# Side-chain changes in a minibinder against a Pseudomonas RHS repeat protein

This site on an RHS Repeat family protein from Pseudomonas poses a mixed chemical problem. Its strands and loops expose hydrophobic side chains among charged ones, along with backbone groups that need new hydrogen-bond partners once water is displaced. A binder has to cover the greasy surface without stranding the polar groups beside it.

Target sequence: MIQGIKRIVAIEGEPSPNCPSSNSTFTYDDQGLLTSKRDNNGNLTTYQYNARGLETSRTEAAGTPQARTITTDWHPSLFLPVQVSEPGRITRYQYDAEGRKTGETVTTR

The starting design was a 78-residue minibinder: SEIIYLSKEEYKRILEMAKKQIKKISSKAEIKSVIKAFFEQNFGGLDDFEIKLDDGESFSAAELKRLLRQLAREKLNQ

Co-folded model of the target and the binder:
């Protein structure tokens, strides 16, 4: 079961408005953050967040054998990712004190 | 392209949440990330759509991005 609060009243996927049924559905948590999206092809994406409201996990094609999970580790004080992990790839970022990127390392498997 | 319908009340609420996050940034390098997070948190990462409010007002995702970018730049110039 996907839980959340309704925030978006409707989403139209094409210019023909003769049927207002949404092509995408969105669910939200009690803080108003998006917890799932189902697109007009039926693909489900789910999301998780840390206490700062930053996305720590996203699972694309959730509930299928093709599911892929992307995780993000965040800088402790800046609004910047320090690591993004996805299937077969980990990207690490380094920053100076001002948040300027000083390095990027990609590890593939 | 997509059309996203929001009440004026909900639009004001998500915009105030974005302003609170923007008040926490300290660097221009954070602007792209905070705007990306806003669109992920509220619109599933969609960035090519129109917003229609229940008072008849409408605008594009691009216009909303420009507003958020402007707010972030104003904060950093304080």
């Amino acid at each position: 079961m996907i839980q959340g609060i309704k925030r978006i009243v409707a989403i139209e996927g094409e210019p023909s408005p003769n049927c207002p049924s949404s092509n995408s559905t969105f669910t939200y948590d009690d803080q108003g953050l998006l917890t799932s999206k189902r697109d007009n092809n039926g693909n489900l994406t789910t999301y998780q967040y840390n206490a700062r409201g930053l996305e720590t996990s996203r699972t694309e094609a959730a509930g299928t054998p093709q599911a892929r999970t992307i995780t993000t580790d965040w800088h402790p004080s800046l609004f910047l990712p320090v690591q993004v992990s996805e299937p077969g790839r980990i990207t690490r970022y380094q920053y100076d004190a001002e948040g300027r990127k000083t390095g990027e390392t990609v590890t593939t498997r | 392209s997509e059309i996203i319908y929001l009440s004026k009340e909900e639009y004001k609420r998500i915009l105030e949440m974005a302003k609170k996050q923007i008040k926490k940034i300290s660097s221009k390098a954070e602007i792209k990330s905070v705007i990306k997070a806003f669109f992920e948190q509220n619109f599933g990462g969609l960035d090519d759509f129109e917003i229609k409010l229940d008072d008849g007002e409408s605008f594009s995702a691009a216009e909303l991005k420009r507003l958020l970018r402007q707010l972030a730049r104003e904060k950093l110039n304080q």

All structures and binding outcomes here are predictions from evaluating computer-modelled interfaces, and none was measured.

In the starting model, the binder's first strand paired with the backbone of target Ala10 and Glu12. Its first helix reached from target Arg7 to Arg52, and its second ran from target Phe79 toward Leu34 and Tyr28. Each round changed the best design so far, called the parent.

## Round 1: L6I and F43I

With L6I and F43I, the design ranked worse than the parent. Binder Leu6, in the first strand, had rested against target Arg7 and Ile8, whereas isoleucine kept only Ile8. Binder position 43, in the second helix, merely grazed the target with either side chain. Hydrogen bonds from binder Gln21 to target Arg52 and from binder Gly44 to target Lys37 also disappeared. Neither change was kept.

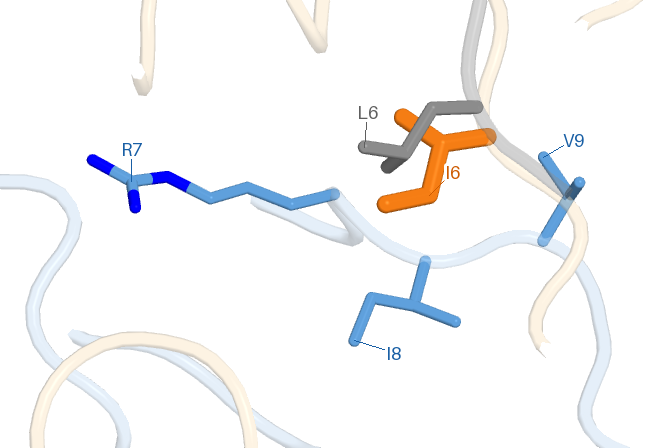
L6I beside target Arg7, Ile8 and Val9, with the old side chain gray, the new one orange and target residues blue. Here and below, any dashes link polar atoms that lie close in one sampled model; some don't hold up in repeat predictions, and the text doesn't count them.

## Round 2: E2H and S27N

Predicted binding was far weaker with E2H and S27N. In the parent, Glu2 of the binder's first strand lay against target Ile11, and Ser27, in the loop between the helices, hydrogen-bonded to the backbone of target Glu98. The variant could not be placed reliably, leaving no contacts to show which change did the damage.

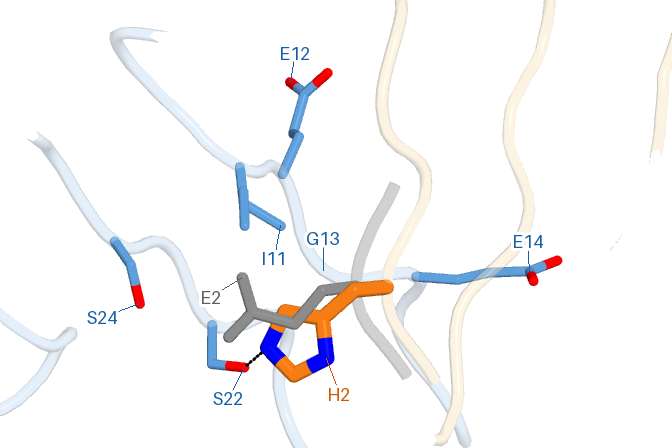
E2H near target Ile11, Glu12, Glu14 and Ser24.

## Round 3: Y5F and N42F

Y5F with N42F gave a poorer predicted binder. Binder Tyr5 had paired with the backbone of target Ala10 and hydrogen-bonded to target Glu12. Phenylalanine, which lacks the hydroxyl, retained only packing against Glu12. In the binder's second helix, replacing Asn42 exchanged a hydrogen bond to target Arg7 for contact with target Gly32, while the backbone bond to target Tyr28 survived. Both changes removed polar interactions, a plausible cost that cannot be apportioned between them.

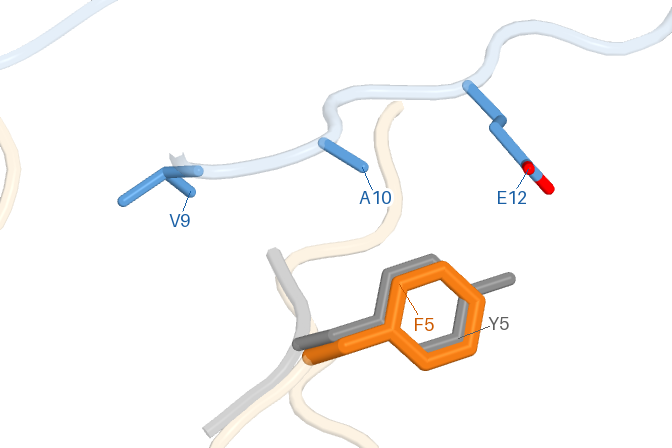
Y5F with target Val9, Ala10 and Glu12.

## Round 4: E10S and V34F

The design carrying E10S and V34F ranked far worse and had no dependable bound arrangement. Binder Glu10, in the first helix, had only brushed target Arg7, while binder Val34, in the second, sat against target Phe79. A phenyl ring may be too large for the valine's place, but that change was never tested alone.

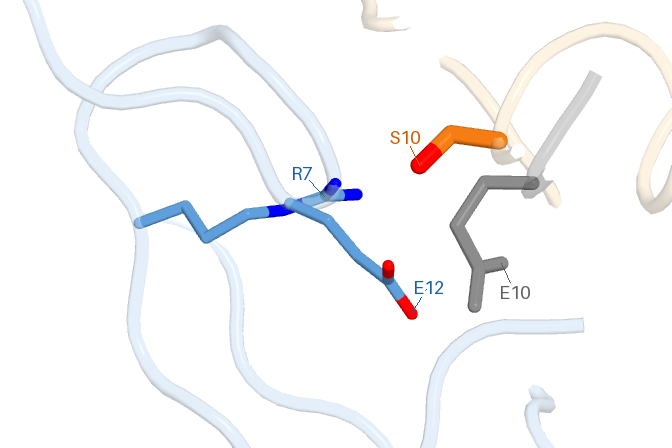
E10S near target Arg7 and Glu12.

## Round 5: L6I

On its own, L6I was predicted to bind more weakly. As in round 1, binder Ile6 touched target Ile8 but no longer Arg7, and binder Gln21 lost its bond to the backbone of target Arg52. Branching closer to the backbone may have altered how this particular parent sat on the target. The starting design remained the parent.

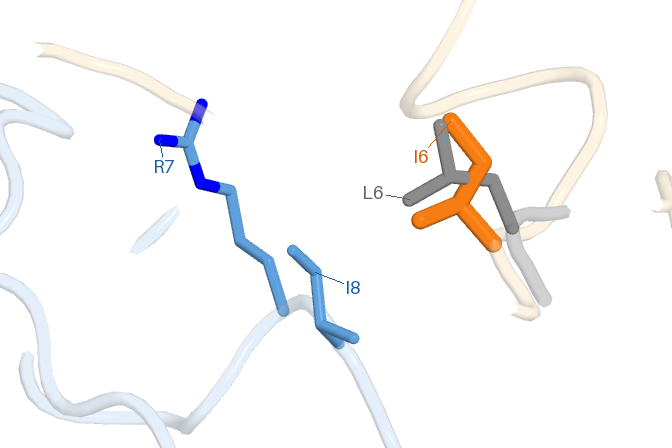
L6I with target Arg7 and Ile8.

## Round 6: Q21V

Q21V made predicted binding far weaker. Binder Gln21 had reached from the first helix to hydrogen-bond with the backbone of target Arg52. Valine is short, has no polar side-chain group and is less comfortable in a helix. Losing that bond is a reasonable explanation, although the variant gave no trustworthy complex to inspect.

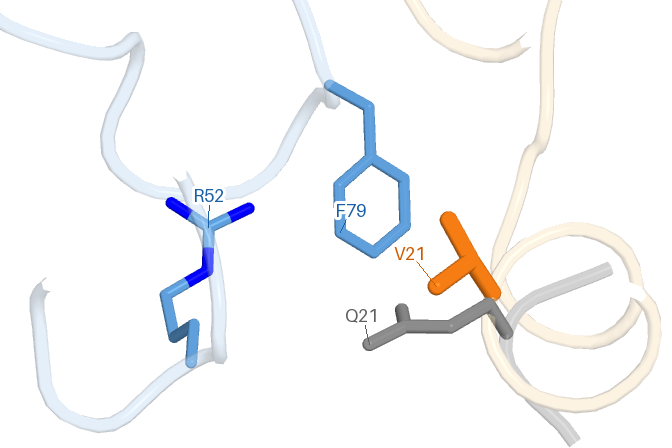
Q21V near target Arg52 and Phe79.

## Round 7: E10L

The E10L variant was predicted to bind more tightly. Where binder Glu10 had hardly engaged target Arg7, leucine settled against the ring of target Tyr28. Along the same helix, binder Ile14 gained target Tyr28 and Gly32, and binder Met17 gained target Leu33. Binder Leu6 lost its packing with target Arg7, as did binder Gln41 with target Leu33.

Leucine probably completed a hydrophobic stripe on the first helix that suited this patch better than a carboxylate did. E10L was carried forward.

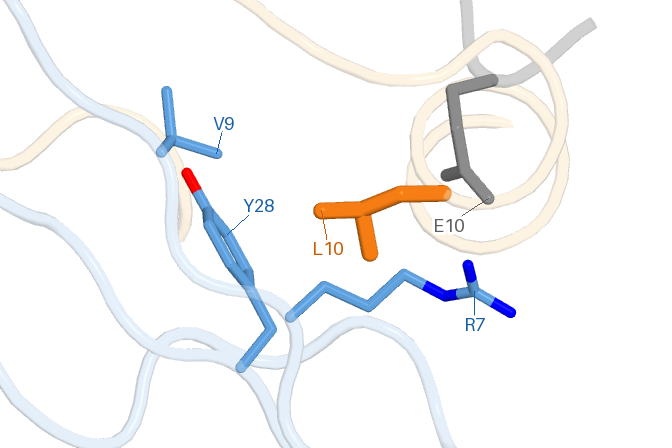
E10L with target Arg7, Val9 and Tyr28.

## Round 8: L10Q and S33A

Together, L10Q and S33A ranked far worse than the new parent. Glutamine put a polar amide where binder Leu10 had covered target Tyr28. Alanine removed the hydroxyl of binder Ser33, a second-helix residue that had hydrogen-bonded to the backbone of target Phe79. Either loss could matter, and the modelled placement was too uncertain to separate them.

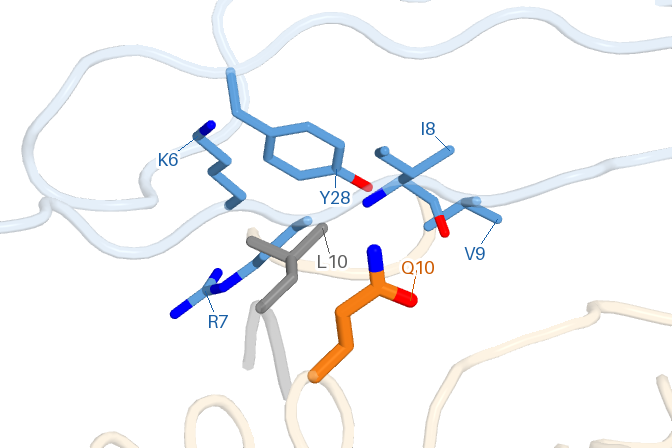
L10Q among target Arg7, Ile8, Val9 and Tyr28.

## Round 9: E30F

E30F produced a much poorer predicted binder. Binder Glu30, early in the second helix, had leaned on target Leu78 and hydrogen-bonded to the backbone of target Phe79. No reliable complex emerged with phenylalanine. Despite its hydrophobic side chains, this target loop seems to need a partner for its backbone, which a bulky ring cannot supply.

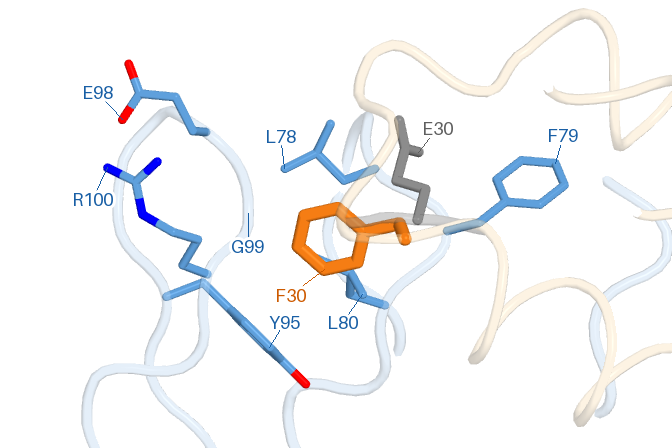
E30F laid onto the parent's pose, near target Leu78, Phe79, Leu80 and Arg100.

## Round 10: L10Y

Predicted binding fell sharply with L10Y. Binder Tyr10 lay against target Arg7 instead of Tyr28. The contacts that binder Ile14 and Met17 had gained in round 7 vanished, and binder Gln41 returned to target Leu33. This reversal suggests that leucine's size and aliphatic shape let the helix seat in a way the larger aromatic residue did not. Leu10 stayed.

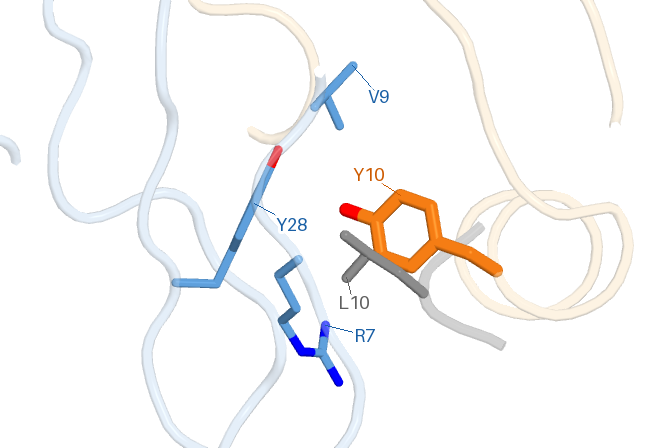
L10Y with target Arg7, Val9 and Tyr28.

## Round 11: I4P and S33N

The combination of I4P and S33N ranked far worse, with no convincing placement on the target. In the parent, binder Ile4 touched target Val9 and binder Ser33 bonded to the backbone of target Phe79. Proline lacks an amide hydrogen and tends to disrupt strands, while asparagine may not fit where serine did. Both are possible causes, and neither was isolated.

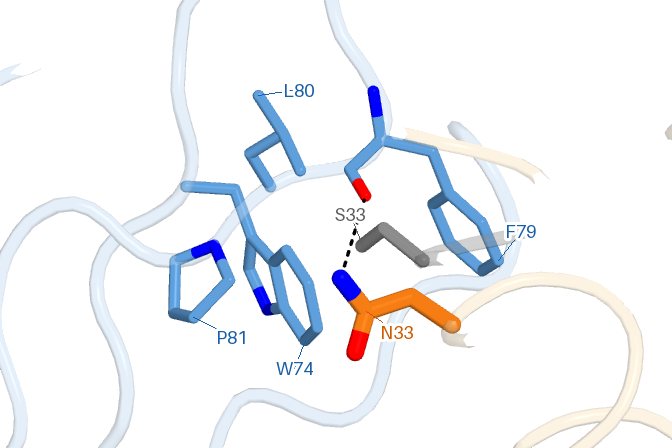
S33N near target Trp74, Phe79, Leu80 and Pro81.

## Round 12: E2F and M17F

With E2F and M17F, the design was predicted to bind more weakly. Binder Phe2 kept target Ile11, added Gly13 and removed a negative charge from beside target Glu14. In the first helix, binder Phe17 kept methionine's contacts with target Gln31 and Leu33 and added Gly53. These apparently favorable contacts do not explain the result, and the E10L design remained the parent.

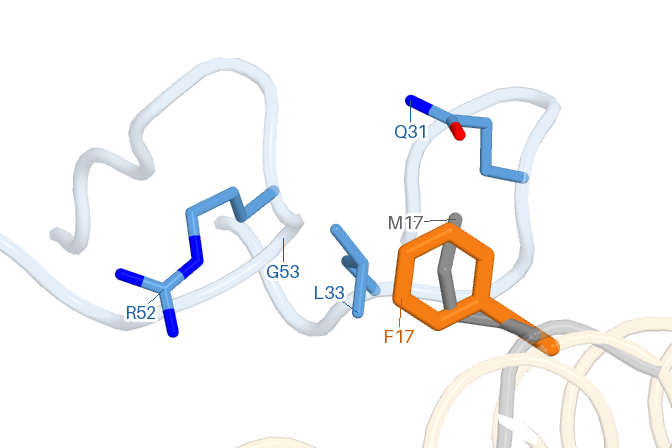
M17F with target Gln31, Leu33, Arg52 and Gly53.

## Round 13: L6I and Q41N

L6I paired with Q41N ranked better. Binder Leu6 had only skimmed target Tyr28 in this parent, whereas Ile6 packed against target Ala10. In the second helix, binder Asn41 preserved glutamine's backbone pairing with target Leu34 and its packing against Tyr49. It gave up hydrogen bonds to target Tyr49 and to the backbone of Gly53 and Glu55, but made its own bond to Glu55. Binder Ser33 also gained packing with target Phe79.

Since L6I alone had been unfavorable, the shorter amide is a tempting explanation. That earlier test used a parent without Leu10, however, so the credit remains unassigned. Both changes were carried forward.

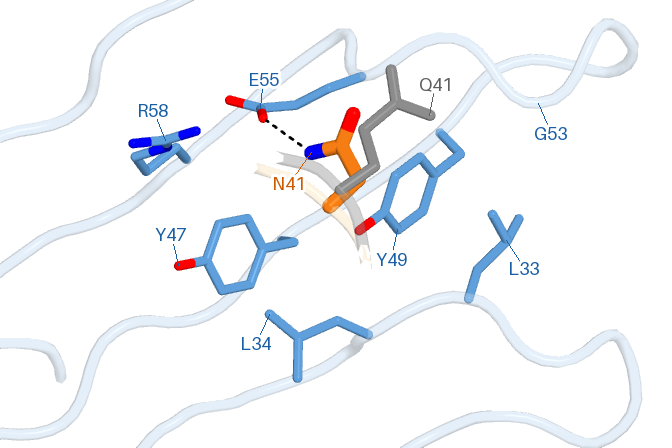
Q41N among target Leu34, Tyr49, Gly53 and Glu55.

## Round 14: Q21M and K24E

Q21M and K24E gave far weaker predicted binding. Binder Gln21 had been bonding to the backbone of target Arg52 and Gly53 while touching Phe79, and methionine kept only the packing. Binder Glu24, on the same helix, also met target Phe79, where lysine had made no consistent contact.

The binder shifted, and its Asn41 gained target Leu33 and Gly53. Its Glu40, however, approached the like charge of target Glu55, and its first strand lost the backbone pairing with target Lys6 and Ile8 seen in this parent. The new contacts apparently could not repay those costs.

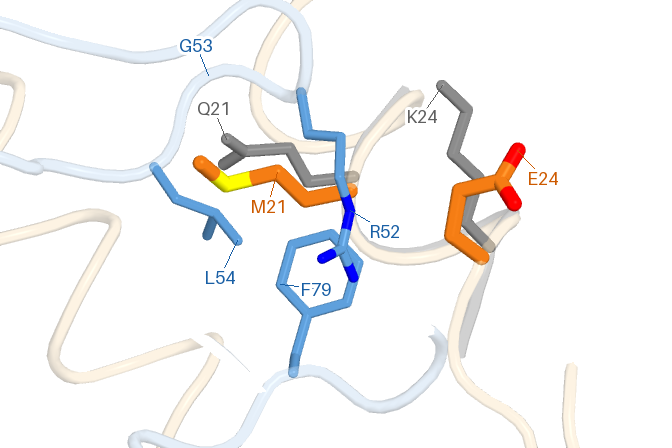
Q21M and K24E with target Arg52, Gly53, Leu54 and Phe79.

## Round 15: Y5A and Q21D

A much poorer predicted binder resulted from Y5A and Q21D. Binder Tyr5 had packed against and hydrogen-bonded to target Arg7 while pairing with the backbone of Ile8 and Ala10. Alanine scarcely reached that strand, and binder Ile3 lost its backbone pairing too. Binder Asp21 still touched target Phe79 but lost the bonds to Arg52 and Gly53, as expected of a shorter side chain with no hydrogen-bond donor. Either site could account for the decline.

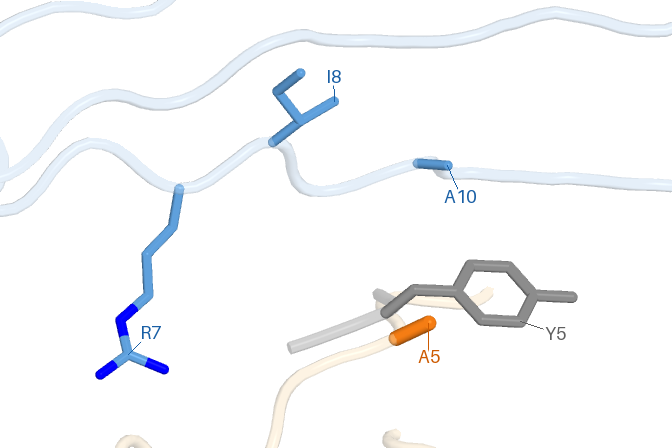
Y5A beside target Arg7, Ile8 and Ala10.

## Round 16: N41E

N41E ranked far worse, and its position on the target was unresolved. Binder Asn41 had paired with target Leu34, rested on Tyr49 and hydrogen-bonded to Glu55. Glutamine, which is about as long as glutamate, had been accommodated here. The likelier problem is therefore charge, with a carboxylate replacing a hydrogen-bond donor beside target Glu55.

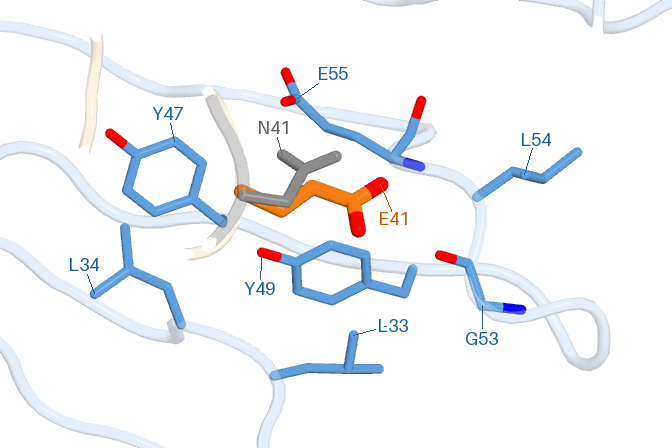
N41E laid onto the parent's pose, among target Leu34, Tyr49, Gly53 and Glu55.

## Round 17: I4L and Q21M

The variant with I4L and Q21M was predicted to bind more weakly. Binder Leu4 kept target Ile8 and added Phe26, while binder Met21 again touched target Phe79 without glutamine's hydrogen bonds. That target ring gained contact with binder Lys24 and Ile25 but lost packing with Glu30, Ser33 and Ala37 of the second helix. This fits a role for Gln21 in positioning the helices, although I4L may have contributed. The round 13 design remained the parent.

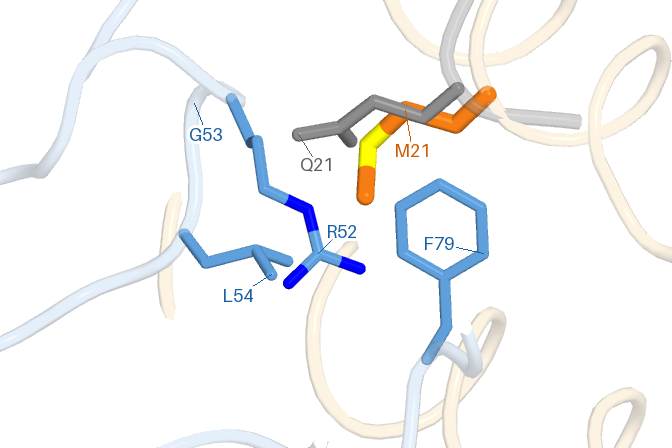
Q21M near target Arg52, Gly53, Leu54 and Phe79.

## Round 18: E2R and M17T

Predicted binding was stronger with E2R and M17T. Binder Glu2 had been lying against target Lys6 and Ile8, whereas arginine met target Ile11 and hydrogen-bonded to Ser24. The strand's register moved with it, as binder Ile3 switched its pairing to target Glu12, binder Ile4 met target Ile11 and binder Tyr5 met target Glu12, much as in the starting model.

Binder Thr17 kept methionine's contact with target Leu33 and replaced packing against target Gln31 with a hydrogen bond to its backbone. Either new bond, or the altered register, could have helped. Both changes were kept.

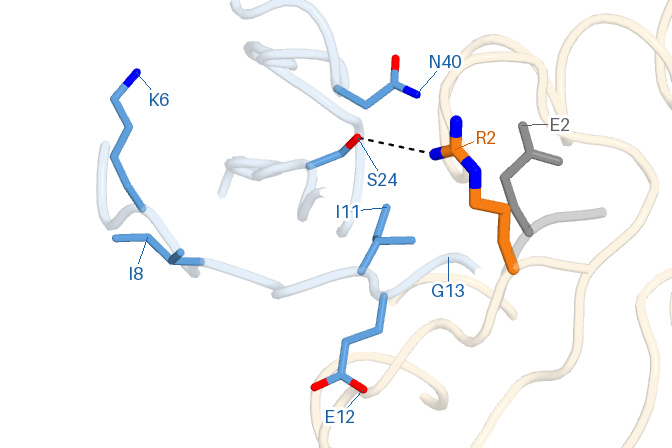
E2R with target Lys6, Ile8, Ile11, Glu12 and Ser24.

## The design with E2R, L6I, E10L, M17T and Q41N

The round 18 design was the best overall, ranking far better than the start with a confidently modelled interface.

Final sequence: SRIIYISKELYKRILETAKKQIKKISSKAEIKSVIKAFFENNFGGLDDFEIKLDDGESFSAAELKRLLRQLAREKLNQ

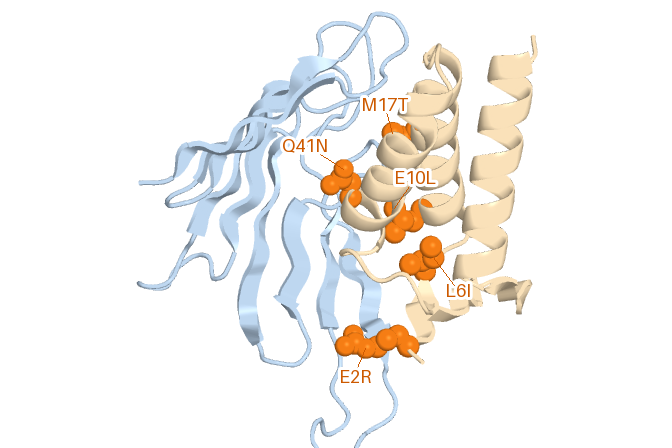
The final complex, with the target pale blue, the binder pale orange and side chains that differ from the start as orange spheres.

## What this target wants from a binder

On the binder's first helix, the predictions favor leucine at position 10, joining Ile14 over target Tyr28. This was the only gain traced to a single change, and both glutamate and tyrosine ranked below it. They also favor glutamine at binder position 21, where a long amide reaches the backbone of target Arg52 and Gly53. Every design replacing it ranked worse, although only valine was tested alone.

Around target Phe79, the favored arrangement combines compact binder side chains at Ser33, Val34 and Ala37 with hydrogen bonds from binder Glu30 and Ser33 to the target backbone. Binder position 41 is best served by a neutral amide beside target Glu55. The first strand should remain able to pair with the target's strand, with binder Ile4 and Tyr5 packing alongside. Binder Arg2, Ile6, Thr17 and Asn41 are supported only as the pairs in which they arrived.

The predictions argue against an acid at binder position 41 and against the aromatic rings tried at positions 10 and 30. They also caution against trading hydrogen bonds to the target's backbone for extra hydrophobic bulk.